Engineer: The target is the heat-responsive suppressor HrsA: MHNKIVVADLLSQTCVFMNLNAKNKDEVIEKLTQSLCELNIISNKEGFIHDVMLREALGSTGFENQIAIPHGKSQWVNETRIAVAKLASPVEWETMDDSPVSLVILFAVKEADSGAGHIKLLAKISIALGDDEVVEALLNAETKEALFNLLVNNTQE

The starting design is an 88-residue minibinder: MSEEERRYREAIDDLIKDIKKKVEKSPDTGAKAASIVLFFFKQNKLSLSAGEYFLKRIEELAKEMGVENNKAMQEAIEEIREEVEKLK

Here is the predicted structure of the unmutated complex.
Amino acid sequence: MHNKIVVADLLSQTCVFMNLNAKNKDEVIEKLTQSLCELNIISNKEGFIHDVMLREALGSTGFENQIAIPHGKSQWVNETRIAVAKLASPVEWETMDDSPVSLVILFAVKEADSGAGHIKLLAKISIALGDDEVVEALLNAETKEALFNLLVNNTQE
Amino acid sequence: MSEEERRYREAIDDLIKDIKKKVEKSPDTGAKAASIVLFFFKQNKLSLSAGEYFLKRIEELAKEMGVENNKAMQEAIEEIREEVEKLK
């Protein structure tokens, strides 16, 4: 497997969810996992949620600028994929800047794909999201297409 | 060198390109990008060899971009150096 995996390979507009209704972190992860199960990306909903929550227990995946990047390496992932949700209302999440979360980027990582490639993609997304201008554009995006294009264009090769 | 070490060096080289683009916007944005990469290295138990390579490449980038004396860049590089020292 070559290490030239890019964000566009792991994200499709079917994995972008606008105005997701969730009252807390657990519900966000549950709803995103459910959607990935419906897309046949995840084969066991409860198993995957368990693996994500084990990772979360090691240290919150709340980032900054209203963003969380939950992730899980799991035997229940059929294909490594990224799911993105803009939340209808901010959700409490332990973040680096004490902001509540409005944008969630979930990495579902197939066990065979773990290693340098996985770390690189997490880091590339996170570097883009550390840029205030990029985050403002993402938070103002009104369509799946706009959000998708912003993420792809700001995680360039 | 091992196949795994080569993969990490390739990943680091690619991330340096991303950090460079952020430095082009500002040294502070670049320093933040470097710290983000370090965060993921710490979470994934990178080898001493990979850590030393990242430190080398980020120091080279700072010189290339003329930002080696910027306070934020210096702080990010020192943080990386400290983590590499812990691996020894």
């Amino acid at each position: 497997m070559h290490n030239k995996i890019v964000v566009a390979d792991l994200l499709s507009q079917t994995c972008v969810f606008m105005n997701l209704n969730a009252k807390n972190k657990d519900e966000v992860i549950e709803k995103l996992t459910q959607s990935l199960c419906e897309l046949n990306i995840i084969s066991n909903k409860e198993g995957f949620i368990h693996d994500v929550m084990l990772r979360e227990a090691l240290g919150s995946t709340g980032f900054e600028n209203q963003i969380a990047i939950p992730h899980g390496k799991s035997q229940w992932v059929n294909e490594t994929r990224i799911a993105v949700a803009k939340l209808a209302s901010p959700v409490e999440w332990e973040t680096m800047d004490d902001s509540p979360v409005s944008l969630v980027i979930l990495f579902a990582v197939k066990e065979a794909d773990s290693g340098a490639g996985h770390i690189k993609l997490l880091a590339k997304i996170s570097i883009a999201l550390g840029d205030d201008e990029v985050v403002e554009a993402l938070l103002n995006a009104e369509t799946k297409e706009a959000l998708f294009n912003l993420l792809v264009n700001n995680t360039q090769e | 060198m091992s196949e795994e070490e080569r993969r990490y060096r390739e990943a680091i080289d690619d991330l340096i390109k991303d950090i460079k683009k952020k430095v082009e916007k500002s040294p502070d944005t670049g320093a933040k990008a470097a710290s983000i990469v370090l965060f993921f290295f710490k979470q994934n138990k990178l080898s001493l060899s990979a850590g030393e390579y990242f430190l080398k490449r980020i120091e080279e980038l700072a010189k290339e971009m003329g930002v080696e004396n910027n306070k934020a860049m210096q702080e990010a590089i020192e943080e990386i150096r400290e983590e590499v020292e812990k691996l020894k």

How does it sit?

Analyst: The structures and binding effects described here all come from prediction rather than measurement. The binder's first two helices lie against a helical stretch of HrsA, from Ala116 to Gly130. Binder Tyr8, Leu15, Ile36, Val37 and Phe40 supply nonpolar contacts, while Asp14, Asp18, Lys22, Lys25 and Lys32 form salt bridges with the target.

Engineer: What does Arg7 to Glu do in the binder's first helix?

Analyst: Arg7 only grazes target Asn3 and Ala116. The calculation is indifferent to the mutation, so the starting design remains the current lead. Glutamate just brushes Ala116, probably too peripheral a contact for the charge reversal to matter.

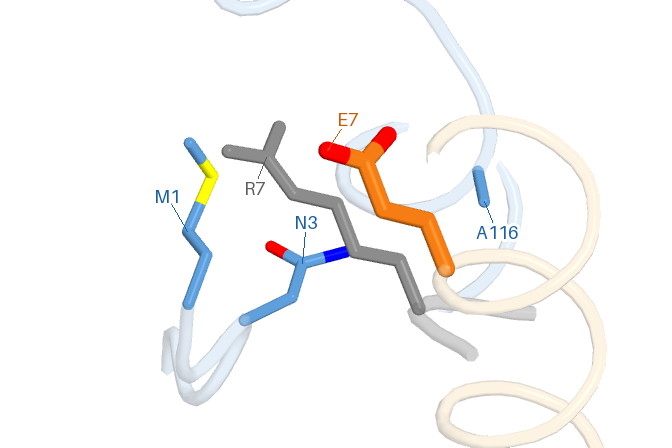
Arg7 to Glu, with the old side chain gray, the new one orange, and target Met1, Asn3 and Ala116 blue. Each close-up shows one of several predicted models, with close polar atoms joined by dashes; the discussion ignores those that don't recur across predictions.

Engineer: And Arg7 to Asn?

Analyst: The same faint contacts are at stake, and this variant ranks about level with the lead. Asparagine also skims target Ala116, suggesting that arginine contributes little here.

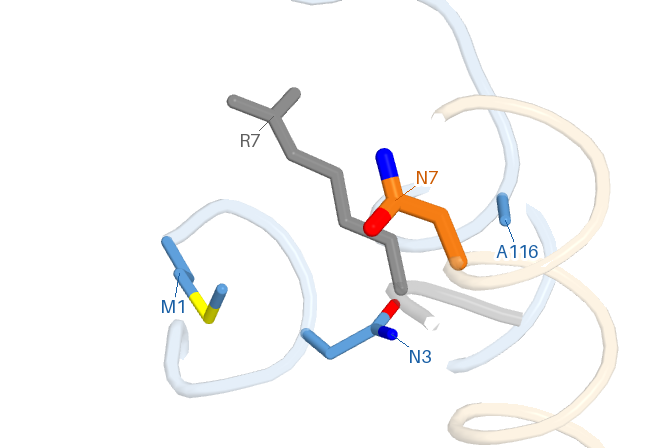
Arg7 to Asn beside target Met1, Asn3 and Ala116.

Engineer: What about Lys22 to Trp, farther along that helix?

Analyst: Lys22 rests on target Ile127 and pairs with Asp131. Tryptophan is disfavored by the calculation. It lies against Ile127, Gly130 and Asp131, but the binder shifts. Binder Asp14 gains a salt bridge, while Lys25 loses its link to target Glu133, and binder Leu15 and Val37 lose some packing. Accommodating the bulky ring may unsettle the wider interface.

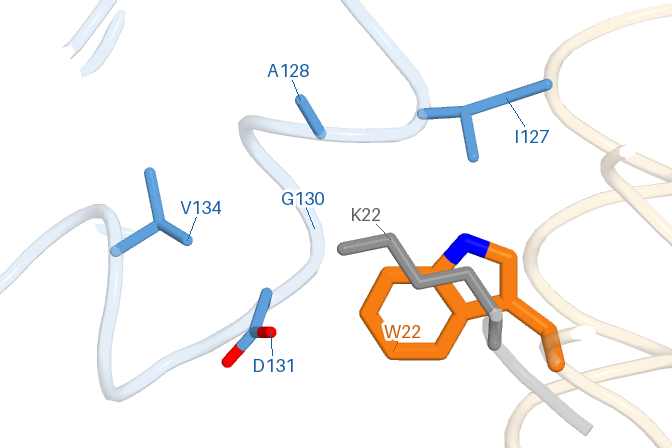
Lys22 to Trp near target Ile127, Gly130 and Asp131.

Engineer: How does Asp18 to His fare?

Analyst: Asp18, in the first helix, lies against target Lys124 and forms a salt bridge with it. The calculation disfavors this variant. Histidine contacts Lys124 and target Glu157, but the bridge is gone, so a mostly neutral ring seems a poor substitute for the carboxylate.

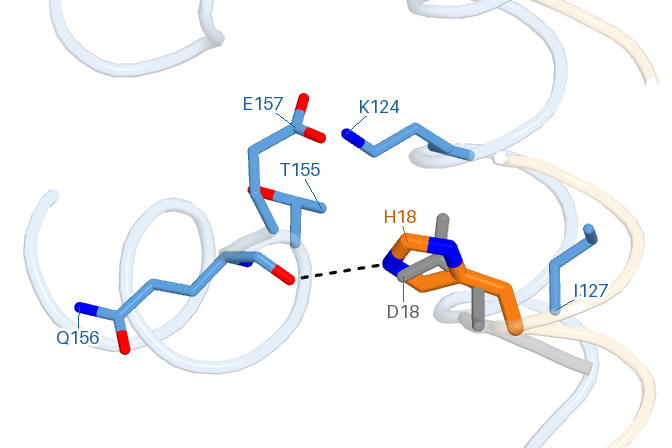
Asp18 to His with target Lys124, Ile127 and Glu157.

Engineer: In the second helix, what happens with Phe40 to Ile?

Analyst: Phe40 sits against target Leu122, Ala123 and Ser126. Isoleucine is favored by the calculation, and this variant becomes the current lead. It keeps those partners, while binder Phe39 now meets target Phe63, and binder Gln43 gains hydrogen bonds to target Arg55 and the Ser60 backbone. The compact side chain may let its neighbors settle closer.

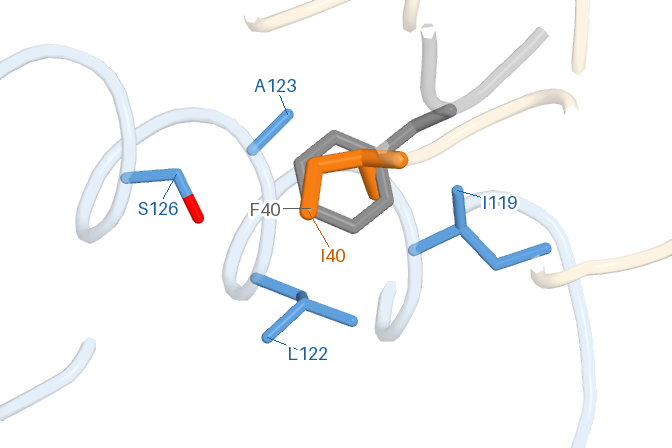
Phe40 to Ile facing target Leu122, Ala123 and Ser126.

Engineer: And Ile40 to Leu, from that lead?

Analyst: Ile40 touches target Leu122, Ala123 and Ser126. Its isomer is disfavored, so isoleucine stays. Leucine holds Leu122 and Ala123 but loses Ser126. With size unchanged, shape is the likely cause: isoleucine branches nearer the backbone than either leucine or phenylalanine.

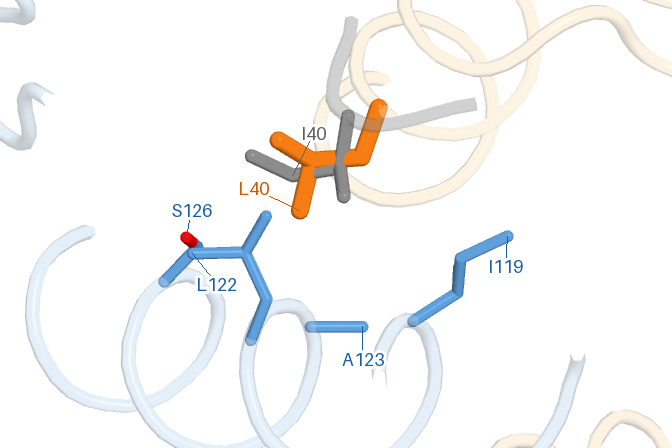
Ile40 to Leu against target Leu122, Ala123 and Ser126.

Engineer: What does Arg7 to Asn do with Ile40 in place?

Analyst: Here Arg7 makes only glancing contact with target Ala116. The calculation has no preference, and arginine is retained. Asparagine lightly touches target Asn3 and Ala116, apparently too loosely to matter.

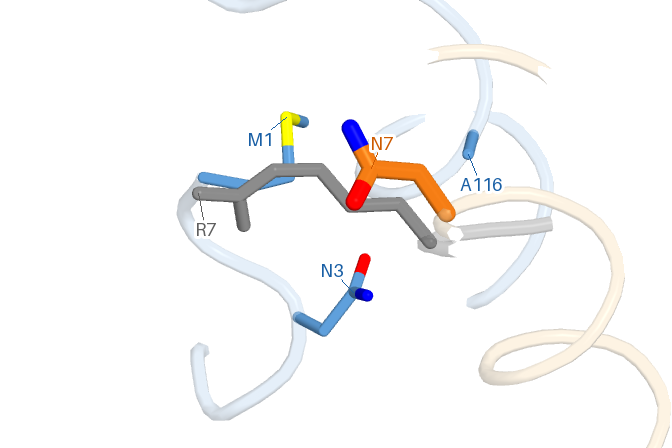
Arg7 to Asn near target Met1, Asn3 and Ala116.

Engineer: What about Lys32 to Asp in the second helix?

Analyst: Lys32 pairs with target Glu64 and lies against Gly130, hydrogen bonding to its backbone. The reversal is neither favored nor disfavored, leaving the lead unchanged. Aspartate scarcely reaches Gly130, and the binder repositions: its Tyr8, Ala11 and Ile19 gain contacts as Asp14, Leu15 and Lys25 lose some. Those changes may offset one another.

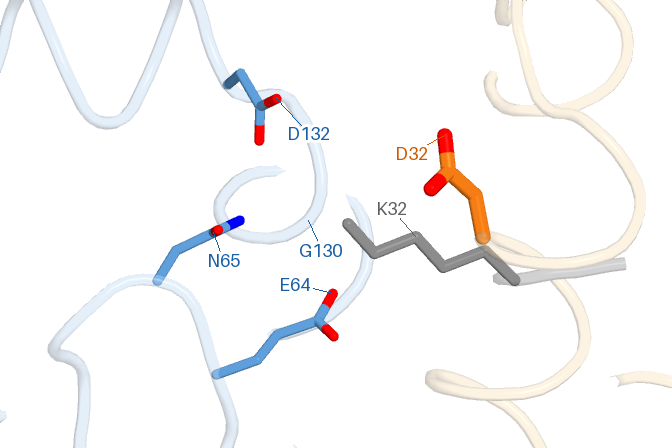
Lys32 to Asp beside target Glu64 and Gly130.

Engineer: How does Lys22 to Gln compare?

Analyst: Lys22 still contacts target Ile127 and bridges to Asp131. The variant comes out about even with the lead. Glutamine keeps Ile127 without the salt bridge, which suggests that tryptophan's problem is bulk more than lost charge.

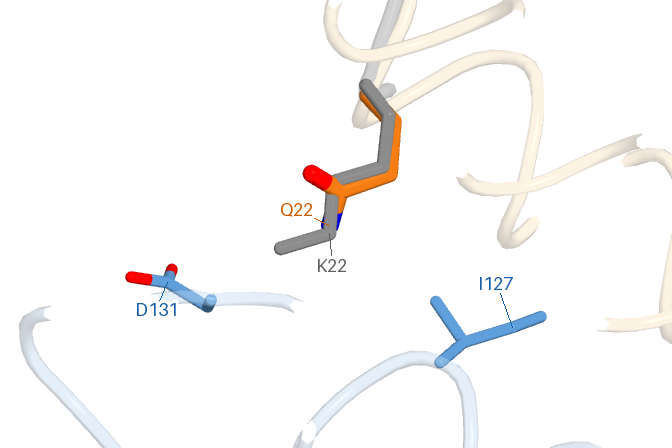
Lys22 to Gln with target Ile127 and Asp131.

Engineer: And Ile36 to Lys?

Analyst: Ile36, in the second helix, nestles against target Phe63, Ser126 and Ile127. The calculation rates lysine about the same, so it is not adopted. It keeps Phe63 and Ser126, reaches Gly130 and forms a salt bridge with Glu64. However, it gives up Ile127, and binder Lys32 loses its hydrogen bond to Gly130, plausibly an even trade.

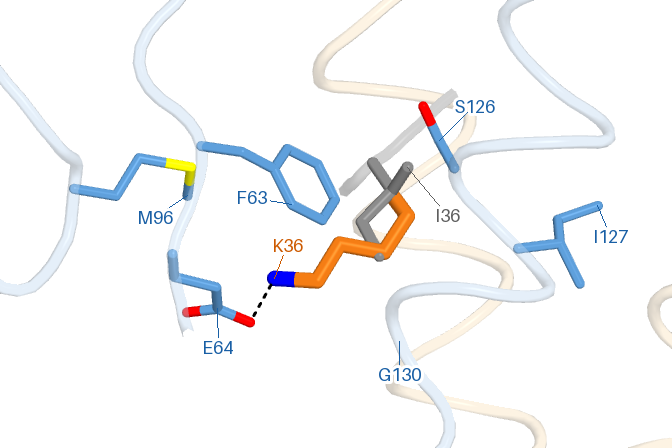
Ile36 to Lys among target Phe63, Glu64, Ser126, Ile127 and Gly130.

Engineer: What comes of Phe41 to Ile on the same helix?

Analyst: In the current lead, Phe41 leans on target Ile119. This mutation is disfavored by the calculation. The shorter isoleucine hardly reaches Ile119, and binder Gln43 loses its hydrogen bond to the target Ser60 backbone. The ring's reach probably helps seat this part of the helix.

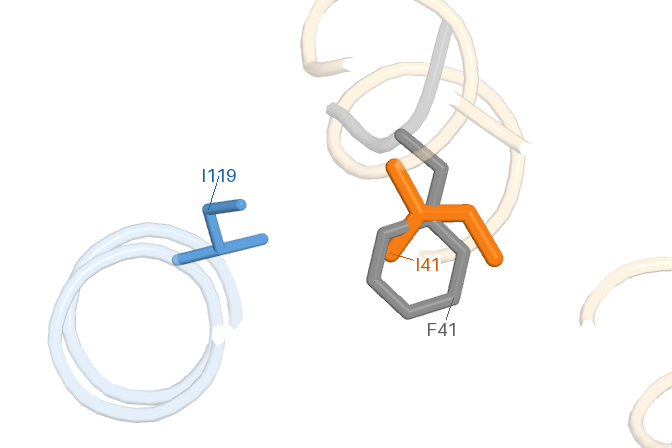
Phe41 to Ile next to target Ile119.

Engineer: What about Asp14 to Gln in the first helix?

Analyst: Asp14 forms salt bridges with target Lys4, Lys120 and Lys124, but also sits near the like charge of Glu157. The ranking is essentially unmoved, and aspartate stays. Glutamine retains only the packing against Lys120. Removing attraction and repulsion together may leave little net effect.

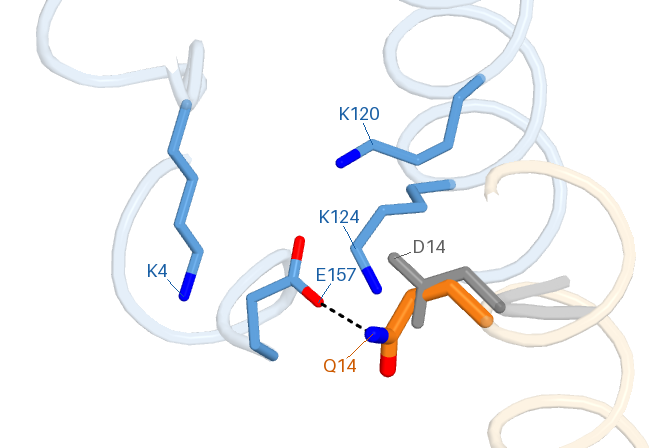
Asp14 to Gln amid target Lys4, Lys120, Lys124 and Glu157.

Engineer: And Lys22 to Asn?

Analyst: Lysine's contacts with target Ile127 and Asp131 are again in question. The calculation favors neither residue over the other. Asparagine lacks the bridge and only skims Ile127, so neither interaction appears essential at this position.

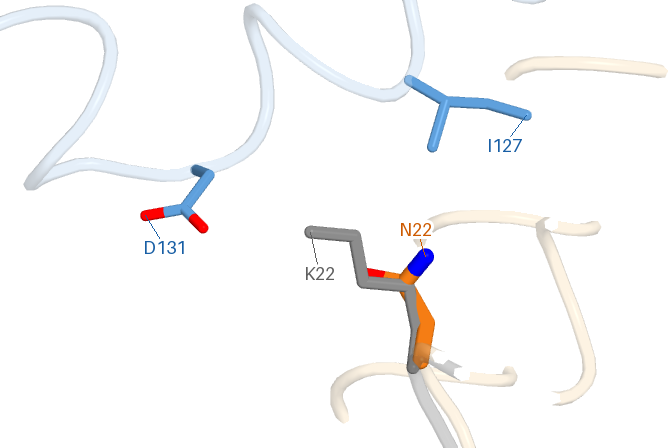
Lys22 to Asn beside target Ile127 and Asp131.

Engineer: How does Phe39 to Trp turn out?

Analyst: Phe39 extends from the second helix to target loop residues Phe63 and Met96. The calculation favors tryptophan, which joins Ile40 in the current lead. It preserves both contacts and adds target Thr61, so the larger ring likely covers this loop surface more fully.

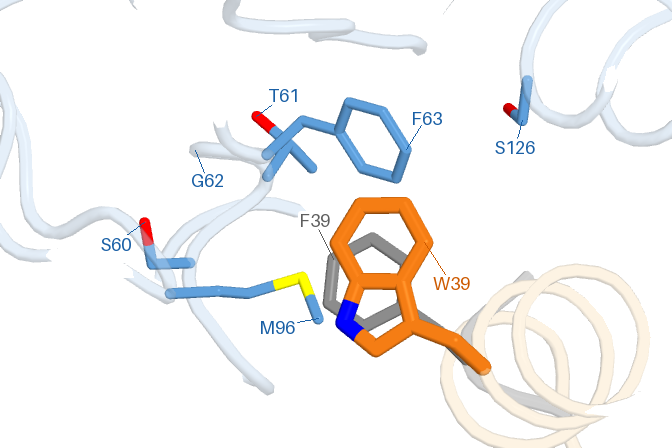
Phe39 to Trp with target Thr61, Gly62, Phe63 and Met96.

Engineer: What does Lys21 to Arg change?

Analyst: Lys21, on the first helix, makes a salt bridge with target Glu157. The result is roughly a tie, so lysine remains. Arginine loses that pairing and sits near the positive charge of target Lys124. The contacts do not explain why this carries no evident cost.

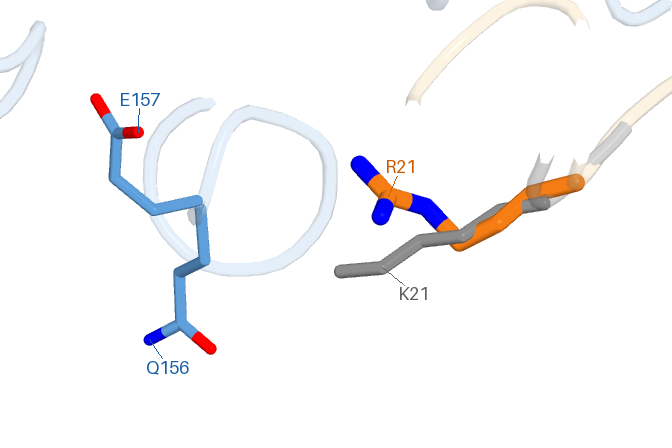
Lys21 to Arg near target Gln156 and Glu157.

Engineer: And Met65 to Glu in the third helix?

Analyst: Met65 has no lasting contact with HrsA. The mutation is neutral in the calculation and is not carried forward. Glutamate does not engage the target either, presumably because the position lies outside the interface.

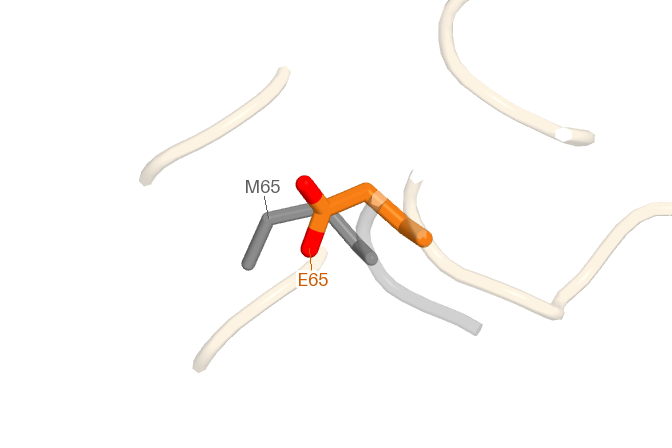
Met65 to Glu, with no target residue close enough to be drawn.

Engineer: What happens with Ile36 to Asn?

Analyst: Ile36 still lies against target Phe63, Ser126 and Ile127. Asparagine is favored by the calculation and enters the current lead. It keeps Phe63 and Ser126 and hydrogen bonds to the Ser126 backbone. It leaves Ile127, which binder Leu15, Asp18 and Ile19 now contact. Binder Ala11 loses target Ala116, and binder Lys32 loses its hydrogen bond to Gly130. Since lysine brings no gain here, the benefit probably reflects the short amide's geometry and the repacking more than polarity alone.

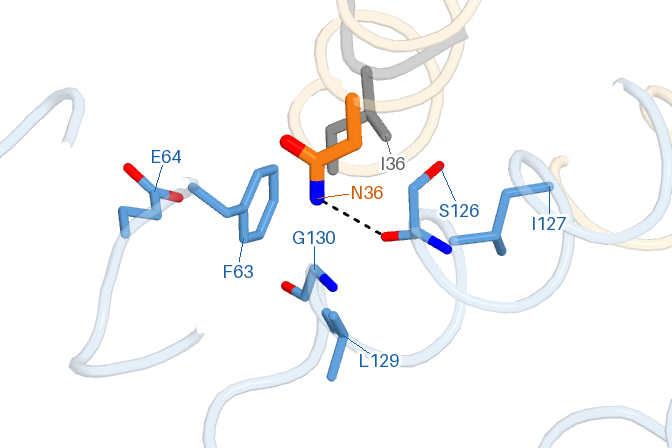
Ile36 to Asn among target Phe63, Ser126, Ile127 and Gly130.

Engineer: Which design ranks highest overall?

Analyst: The variant combining Phe40 to Ile, Phe39 to Trp and Ile36 to Asn. The calculation favors it over the start by a wide margin, and its interface is confidently predicted.

Its sequence is: MSEEERRYREAIDDLIKDIKKKVEKSPDTGAKAASNVLWIFKQNKLSLSAGEYFLKRIEELAKEMGVENNKAMQEAIEEIREEVEKLK

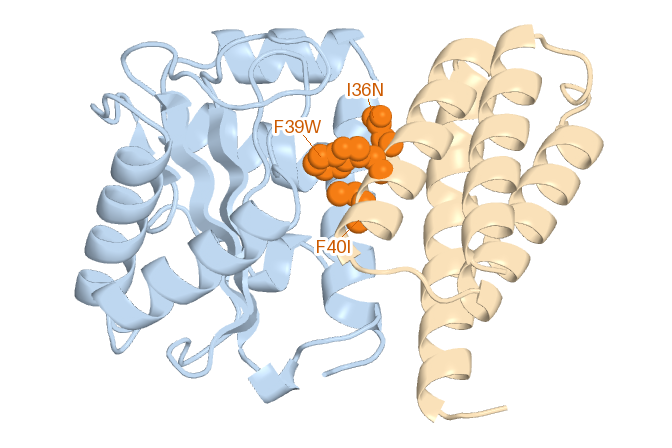
The whole final complex, with the target pale blue, the binder pale orange, and binder Asn36, Trp39 and Ile40 as orange spheres.

Engineer: So what does HrsA want from a binder?

Analyst: The predictions favor two helices covering target Ile119, Ala123 and Ile127, with a closely shaped second helix that also reaches the loop around Phe63. On the binder, that means a short amide at 36 for the target Ser126 backbone, a broad aromatic at 39 for the loops, and beta-branched isoleucine at 40. Phenylalanine at 41 supplies the reach to target Ile119. On the first helix, aspartate at 18 is preferred to histidine opposite target Lys124.

Binder positions 7, 14, 21, 32 and 65 tolerate the individual substitutions tried, and 22 accepts either amide, so a modelled salt bridge is not necessarily an important one. The changes the predictions argue against are tryptophan's bulk at 22, histidine at 18, leucine or phenylalanine in place of Ile40, and shortening Phe41 to isoleucine.